# Interface chemistry of a nanobody against a Gimesia monooxygenase

## The target surface

The nanobody covered a mostly helical surface of an antibiotic biosynthesis monooxygenase from Gimesia. Arginine, lysine, glutamine and glutamate side chains lined much of the site, and a small hydrophobic patch lay where a helix met a neighbouring strand. All structures and binding outcomes described here were computed, and none was measured.

Target sequence: MQETRKTPCYAVIFTSTQTDTQQGYTEMAARMQELAQQQPGFIRMESVRSPEGKGITISYWQDLPSIRGWKENPEHQEAQRLGKQKWYRDFTIEIAKIESVSHFPQD

Starting nanobody sequence: EVKLVESGGGLVQPGGSLRLSCAASGSLSSLFYVGWYRQTPGKQRDLVADILGNGSTDYGDSVKGRFTISRDNTKNTVYLQMNSLKPEDTAVYYCYGEDFFGQGYWGQGTQVTVSS

A model of the two together, with the target as the first chain:
Amino acid sequence: MQETRKTPCYAVIFTSTQTDTQQGYTEMAARMQELAQQQPGFIRMESVRSPEGKGITISYWQDLPSIRGWKENPEHQEAQRLGKQKWYRDFTIEIAKIESVSHFPQD
Amino acid sequence: EVKLVESGGGLVQPGGSLRLSCAASGSLSSLFYVGWYRQTPGKQRDLVADILGNGSTDYGDSVKGRFTISRDNTKNTVYLQMNSLKPEDTAVYYCYGEDFFGQGYWGQGTQVTVSS
């Protein structure tokens, strides 16, 4: 079986530190993951979280207009507002252009 | 790049009013989120009020009914109207904006002092 891969044009890297207030976070995170998958230009998303509450979420997008479209989504904007109010002590957002991709093992 | 400059702070008596302005040096329409935060010495910055690009507003519990946030895209300015001011509203007030790519911009802050 050969794995078909698509080279993403852009990655949005979201690094955060959680607060002690996490009521509603899991439900909203699940909703946001579902909604992002429906957005034009979405490729994939990966997320990890340490036991200490530090999280890294990377989403992959075809182009910058697709990222802007996602930021314009009203439910996403409300989720970001709630994150600033309740769930994140701090966060950093980085947008990177992907120049190359290699896989191991080879497809 | 967007720069945010706050103005309108000052000394006011309890029960008085002030209007803060947050002027953007770029297009305000490039920001999906603008918020006013305040900080007293030794504490973290607390949300006072925010406004989304779609006009949706929200307020911290201690200021609901007293403060009103608004934006005027033609003047590239977000306002915070503060009424019925109390001594506990004394703080440095900061404007924070975030663009559609997640880049955040902080203003320099403006002092509000509510005292007899």

Residues are numbered sequentially along each chain, without an antibody numbering scheme. In the starting model, the binder's CDR2 surrounded target R81 with D50, L52, S56 and D58, while its framework residue L47 rested against target Q85. In CDR1, F32 lay against target K71, Q77 and Q80, and Y33 against target K84.

From CDR3, E98 formed salt bridges with target K71 and K84, F100 lay across target R68, K71 and E72, and F101 covered target L64, I67, R68 and I95. Each round edited the incumbent, meaning the best design up to that point, and was judged against it.

## CDR2 and CDR1 along the helical face

In round 1, the binder carrying I51E was predicted to rank far below the incumbent. I51 in CDR2 had only grazed target R81, and the variant could not be placed on the target with confidence. So slight a contact does not explain the loss, although the isoleucine may have supported the nanobody's own structure in a way that a charged residue could not.

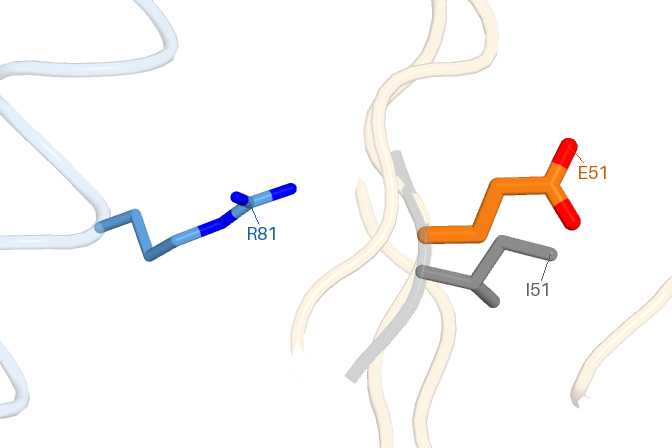
The I51E edit beside target R81, with the old side chain in gray, the new one in orange and the target in blue. Throughout, dashed lines are the polar contacts of just the one model drawn; the text follows the consensus of the predictions, so the two can differ.

S56Y, in round 2, was read as a large loss for predicted binding. The CDR2 serine had hydrogen-bonded to target R81 through both backbone and side chain, whereas the variant had no reliable bound arrangement. Tyrosine carries its hydroxyl at the end of a bulky ring, which probably could not reproduce that close geometry.

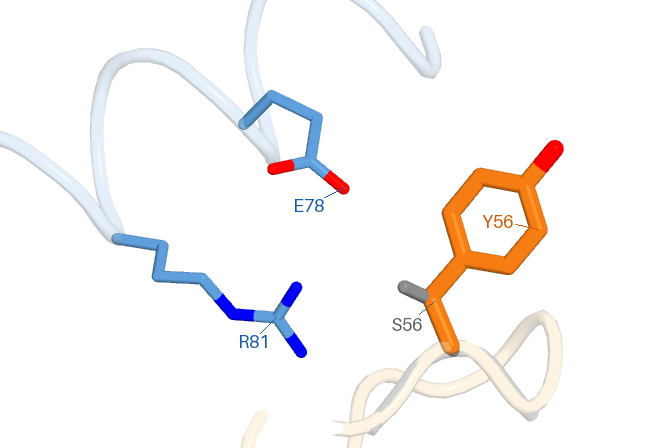
S56Y near target E78 and R81, with the variant laid onto the earlier design's pose.

Round 3 combined F32Y and L52I, which were expected to weaken the complex. Binder F32 had met target K71, Q77 and Q80, and binder L52 had leaned on target R81, but the new contacts were too uncertain to describe. Either the added hydroxyl or the shifted side-chain branch could have disturbed the fit. The starting design remained the incumbent.

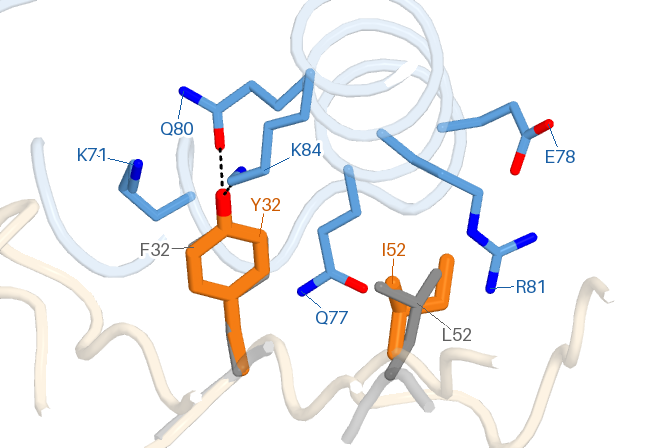
F32Y and L52I among target K71, Q77, E78, Q80, R81 and K84.

## CDR3 and CDR1 near target R68 and K71

With F100E installed in round 4, the design was predicted to be a superior binder. The CDR3 phenylalanine had spanned target R68, K71 and E72, while the glutamate lay against R68 alone. Binder F32 also shifted, gaining target E72 and leaving Q77 and Q80. An acid plausibly suited the nearby positive charges better than an aromatic ring did, even though it touched less of the surface. The edit was carried forward.

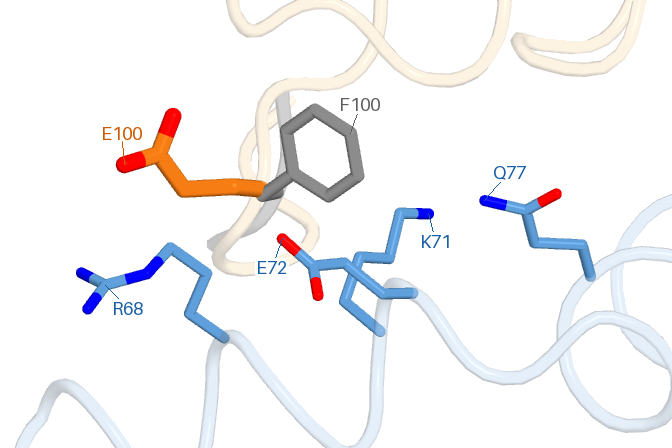
F100E with target R68, K71, E72 and Q77.

For the D99E variant of round 5, the computed verdict was a severely impaired binder. D99 in CDR3 had made only marginal contact with target K71, and the variant's position on the target was unresolved. Because the edit preserved charge and added just a methylene group, the shorter aspartate may have mattered for the shape of the loop.

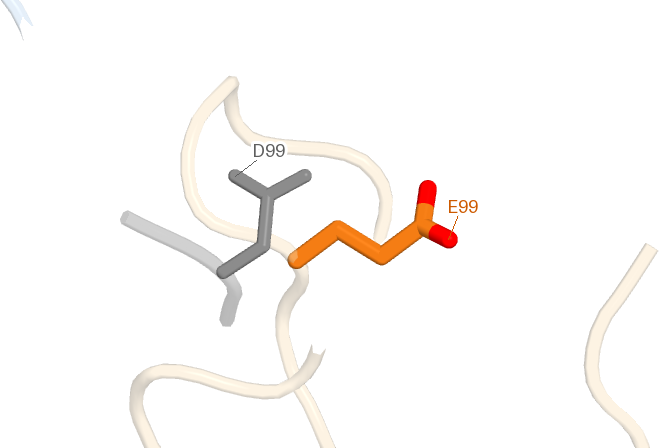
D99E, with no target residue close enough to be drawn.

Round 6 placed F32L and Q103Y in the binder, leaving it likely on par with the incumbent in predicted binding. Leucine kept the contacts of binder F32 with target K71 and E72. In CDR3, Q103 had hydrogen-bonded to the backbone of target I93, whereas tyrosine found no lasting partner. Both edits may have been tolerated, or their effects may have cancelled. Neither was retained.

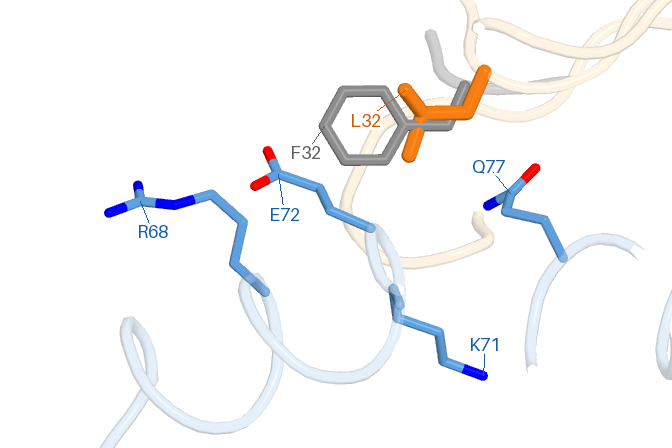
F32L with target R68, K71, E72 and Q77.

## CDR1 and CDR2 at target K84 and R81

With Y33G and S56E, the binder of round 7 was predicted to fall far below the incumbent. Binder Y33 had rested on target K84 and binder S56 had hydrogen-bonded to target R81, but no dependable complex emerged once both were replaced. Glycine removed an aromatic surface, and glutamate put a longer, charged group in place of a compact one. Either could have been responsible.

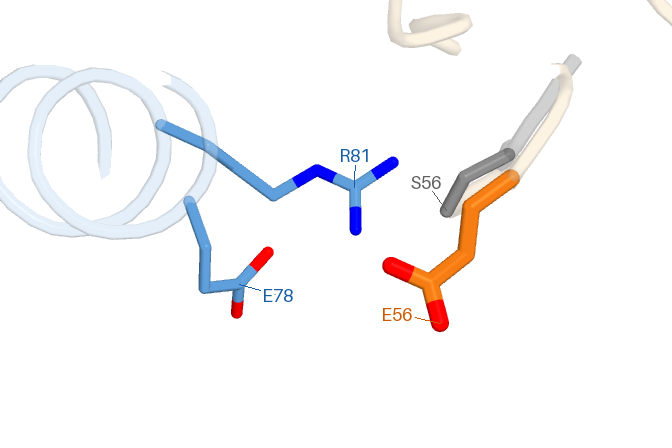
S56E beside target E78 and R81.

## CDR3 between helix and strand

In round 8, E100F with G102D amounted to a large loss for modelled binding. Binder E100 had contacted target R68, and G102 had lightly brushed target K71 and I93. The variant could not be positioned reliably. Reversing E100 alone would merely have restored the starting design, so the steep fall suggested an added cost from aspartate, perhaps because the loop needed glycine's small size or flexibility.

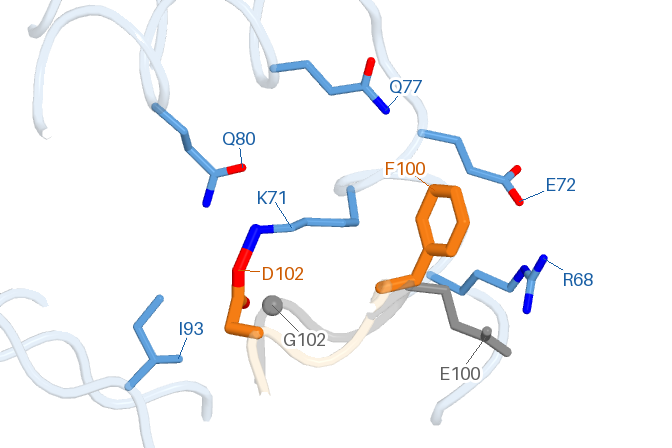
E100F and G102D with target R68, K71, E72, Q77, Q80 and I93.

E100F and Q103P, paired in round 9, were expected to weaken the complex greatly. The restored phenylalanine still touched target R68, but proline lost the hydrogen bond to the backbone of target I93, and binder E98 lost its salt bridge to target K71. The I93 bond had also disappeared in round 6 without a net penalty, so proline's constraint on the backbone may have compounded the loss of the acid.

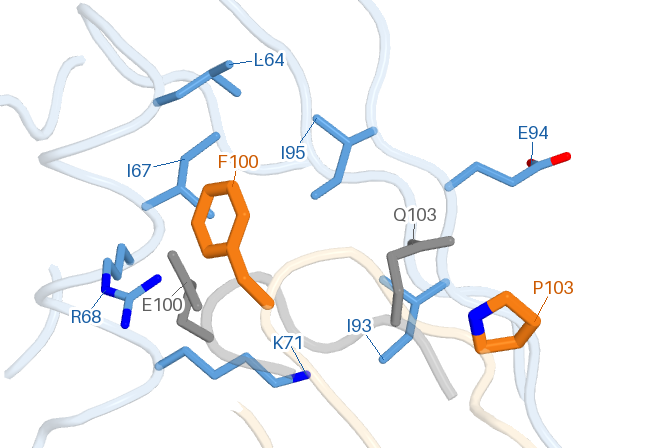
E100F and Q103P with target L64, I67, R68, K71, I93, E94 and I95.

## The contacts with target Q85 and R68

Once D58L was installed in round 10, the model indicated a superior binder. The CDR2 aspartate had lain against target R81 and hydrogen-bonded to target Q85, whereas leucine packed against both. Arginine and glutamine have hydrocarbon stems beneath their polar tips, and covering these may have been worth more than a hydrogen bond that competed with water. The design with F100E and D58L became the incumbent.

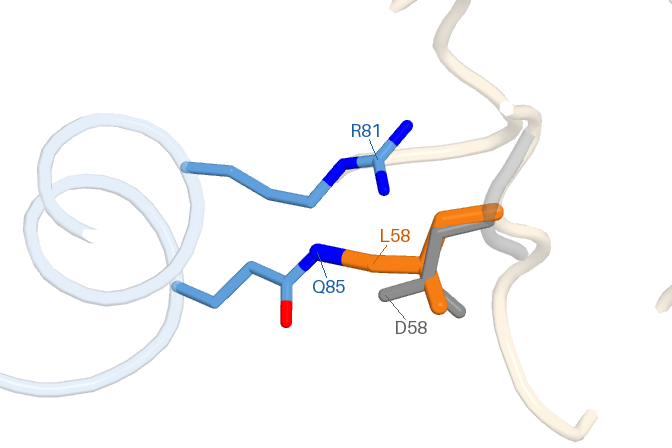
D58L beside target R81 and Q85.

The variant of round 11, carrying L58N and E100F, was assessed as a severely impaired binder in the prediction. Binder N58 kept target R81 but lost the packing on Q85. In this incumbent, binder E100 formed a salt bridge with target R68, which phenylalanine exchanged for contact with R68, K71 and E72. Binder F32 moved from target E72 to Q77, and Q103 released the backbone of target I93. Both loops were affected, and this round alone could not apportion the loss.

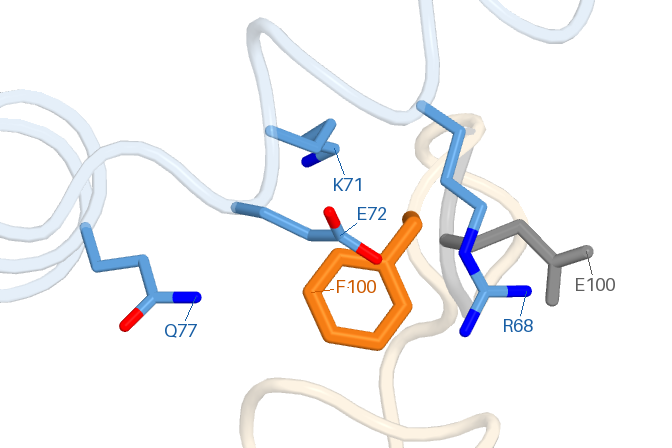
E100F with target R68, K71, E72 and Q77.

E100Q, in round 12, gave what was predicted to be a poorer binder than the incumbent. Glutamine still lay against target R68 but could not form the salt bridge. Since the two side chains are nearly the same size, this comparison pointed to negative charge as the useful property at binder position 100, consistent with glutamate's advantage over phenylalanine.

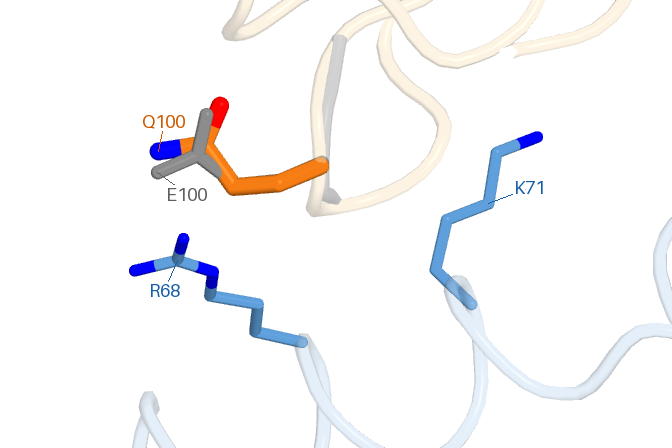
E100Q beside target R68 and K71.

With L58N alone, the binder of round 13 ranked below the incumbent in predicted binding. Asparagine touched target R81 and hydrogen-bonded to Q85, much as the original aspartate had, in place of leucine's packing on both. The salt bridge between binder E100 and target R68 also disappeared. Both small polar residues had now trailed leucine, suggesting that its benefit came from nonpolar surface more than from removal of a charge.

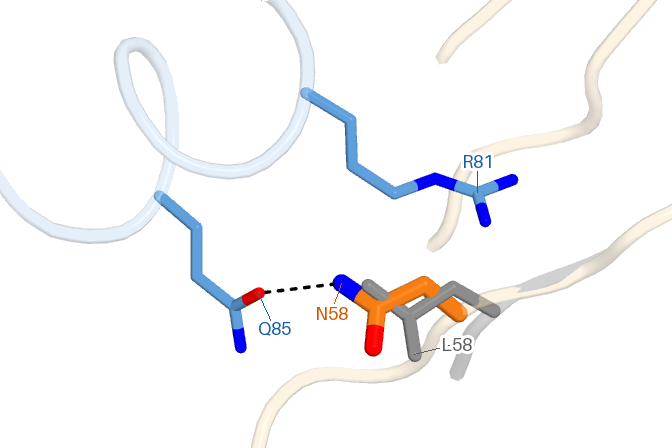
L58N beside target R81 and Q85.

## CDR1 and CDR3 around target K71

F32W with D99N, in round 14, represented a large loss for computed binding. Tryptophan met target Q77 and Q80 instead of K71 and E72, and binder N99 had no persistent target contact. Binder E98 lost its bridge to target K71, and F101 withdrew from target L64 and I67. Binder E100 came near the like charge of target E72, while framework Q44 reached target R89. The nanobody appeared to have shifted on the surface, through the larger ring, an altered CDR3 or both.

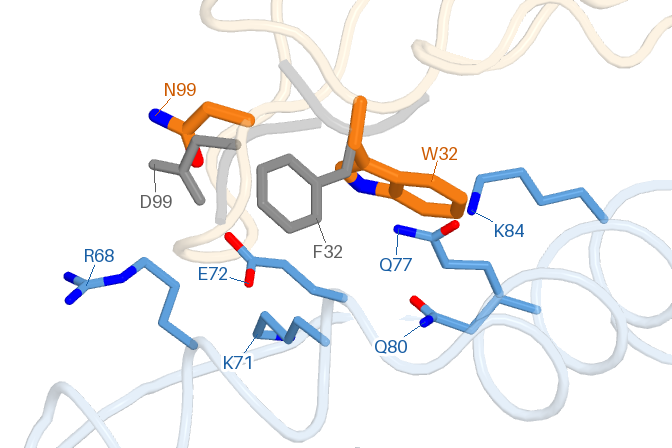
F32W and D99N with target R68, K71, E72, Q77, Q80 and K84.

## CDR2 from target Q77 to Q85

Round 15 introduced G53Q and L58F, giving a predicted better binder than the incumbent. Binder G53 had scarcely reached target Q77, whereas glutamine hydrogen-bonded to it. Phenylalanine at binder position 58 kept the packing on target Q85 but gave up R81, and binder Y96 gained contact with target K84. The new hydrogen bond and the broader nonpolar surface were both plausible contributors, but neither edit was tested alone. Both were carried forward.

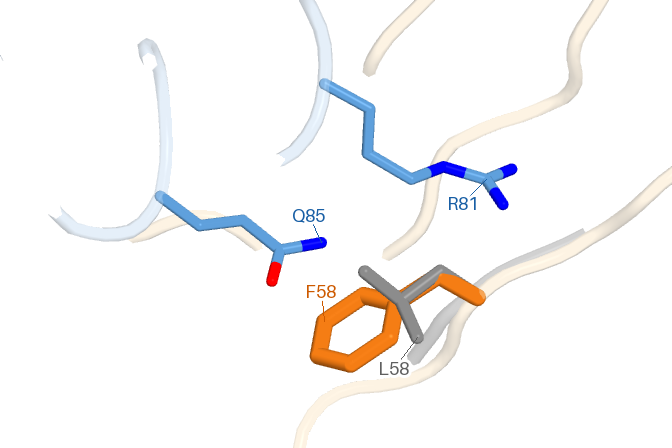
L58F beside target R81 and Q85.

With D50H installed in round 16, the design was expected to be a far inferior binder. D50 in CDR2 had nestled against target R81 and formed a salt bridge with it, and the histidine variant yielded no trustworthy placement. A larger, mostly neutral ring was probably a poor substitute for a carboxylate facing arginine.

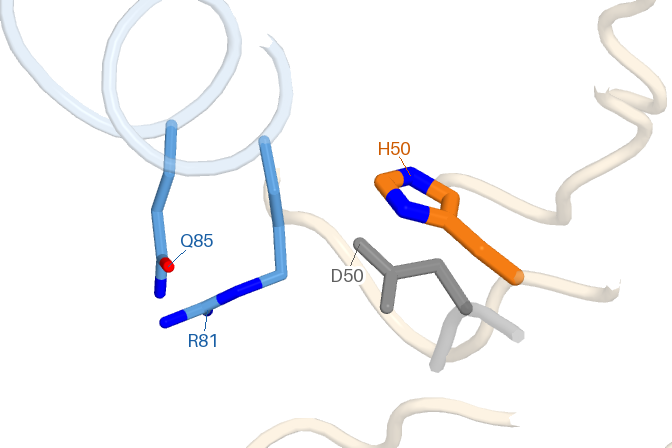
D50H with target R81 and Q85.

For D50G, in round 17, the predicted verdict was a severely impaired binder. Glycine made no sustained contact with the target, so the salt bridge to R81 was gone. Binder L52 lost its contacts with target Q77 and E78, Q53 lost its hydrogen bond to target Q77, and framework Q44 met target R89. As both a larger and a smaller replacement fared badly, the aspartate's charge pairing probably helped to seat CDR2.

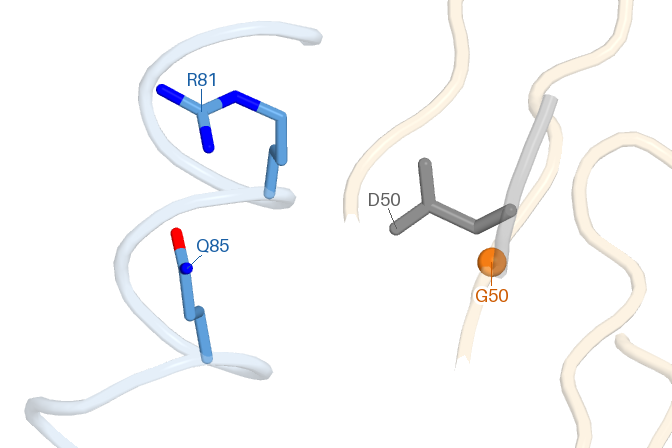
D50G with target R81 and Q85.

## The interface as a whole

The best design was that of round 15, which differed from the start by G53Q, D58F and F100E. Its predicted binding ranked far above that of the starting nanobody, and its interface was modelled with moderate confidence.

Final nanobody sequence: EVKLVESGGGLVQPGGSLRLSCAASGSLSSLFYVGWYRQTPGKQRDLVADILQNGSTFYGDSVKGRFTISRDNTKNTVYLQMNSLKPEDTAVYYCYGEDEFGQGYWGQGTQVTVSS

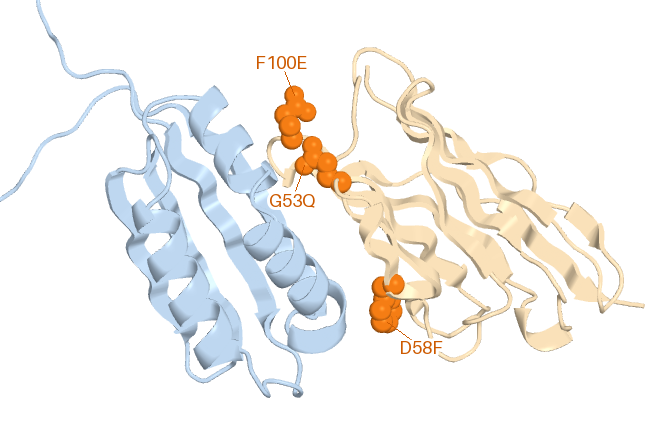
The whole final complex, with the target in pale blue, the binder in pale orange and the side chains that differ from the start as orange spheres.

The predictions favored a binder that met this target's basic residues with well-placed acids: D50 opposite target R81, E100 opposite target R68, and E98 between target K71 and K84. Single edits supported the first two assignments, while the third rested on modelled contacts. Nonpolar packing complemented these charges, with leucine or phenylalanine at binder position 58 against target Q85, Y33 against target K84, and the unedited F101 over target L64, I67 and I95. The favored design also kept a compact serine at binder position 56 beside target R81 and placed Q53 against target Q77, although that glutamine was assessed only together with F58.

The predictions argued against removing the acids at binder positions 50 and 100, placing a small polar residue at 58, or putting a bulky ring at 56. Extra negative charge was no general remedy, since I51E and the pairs containing S56E or G102D all fared badly. They also favored leaving binder I51, D99 and probably G102 intact, as these residues made little contact themselves but may have held the loops in shape.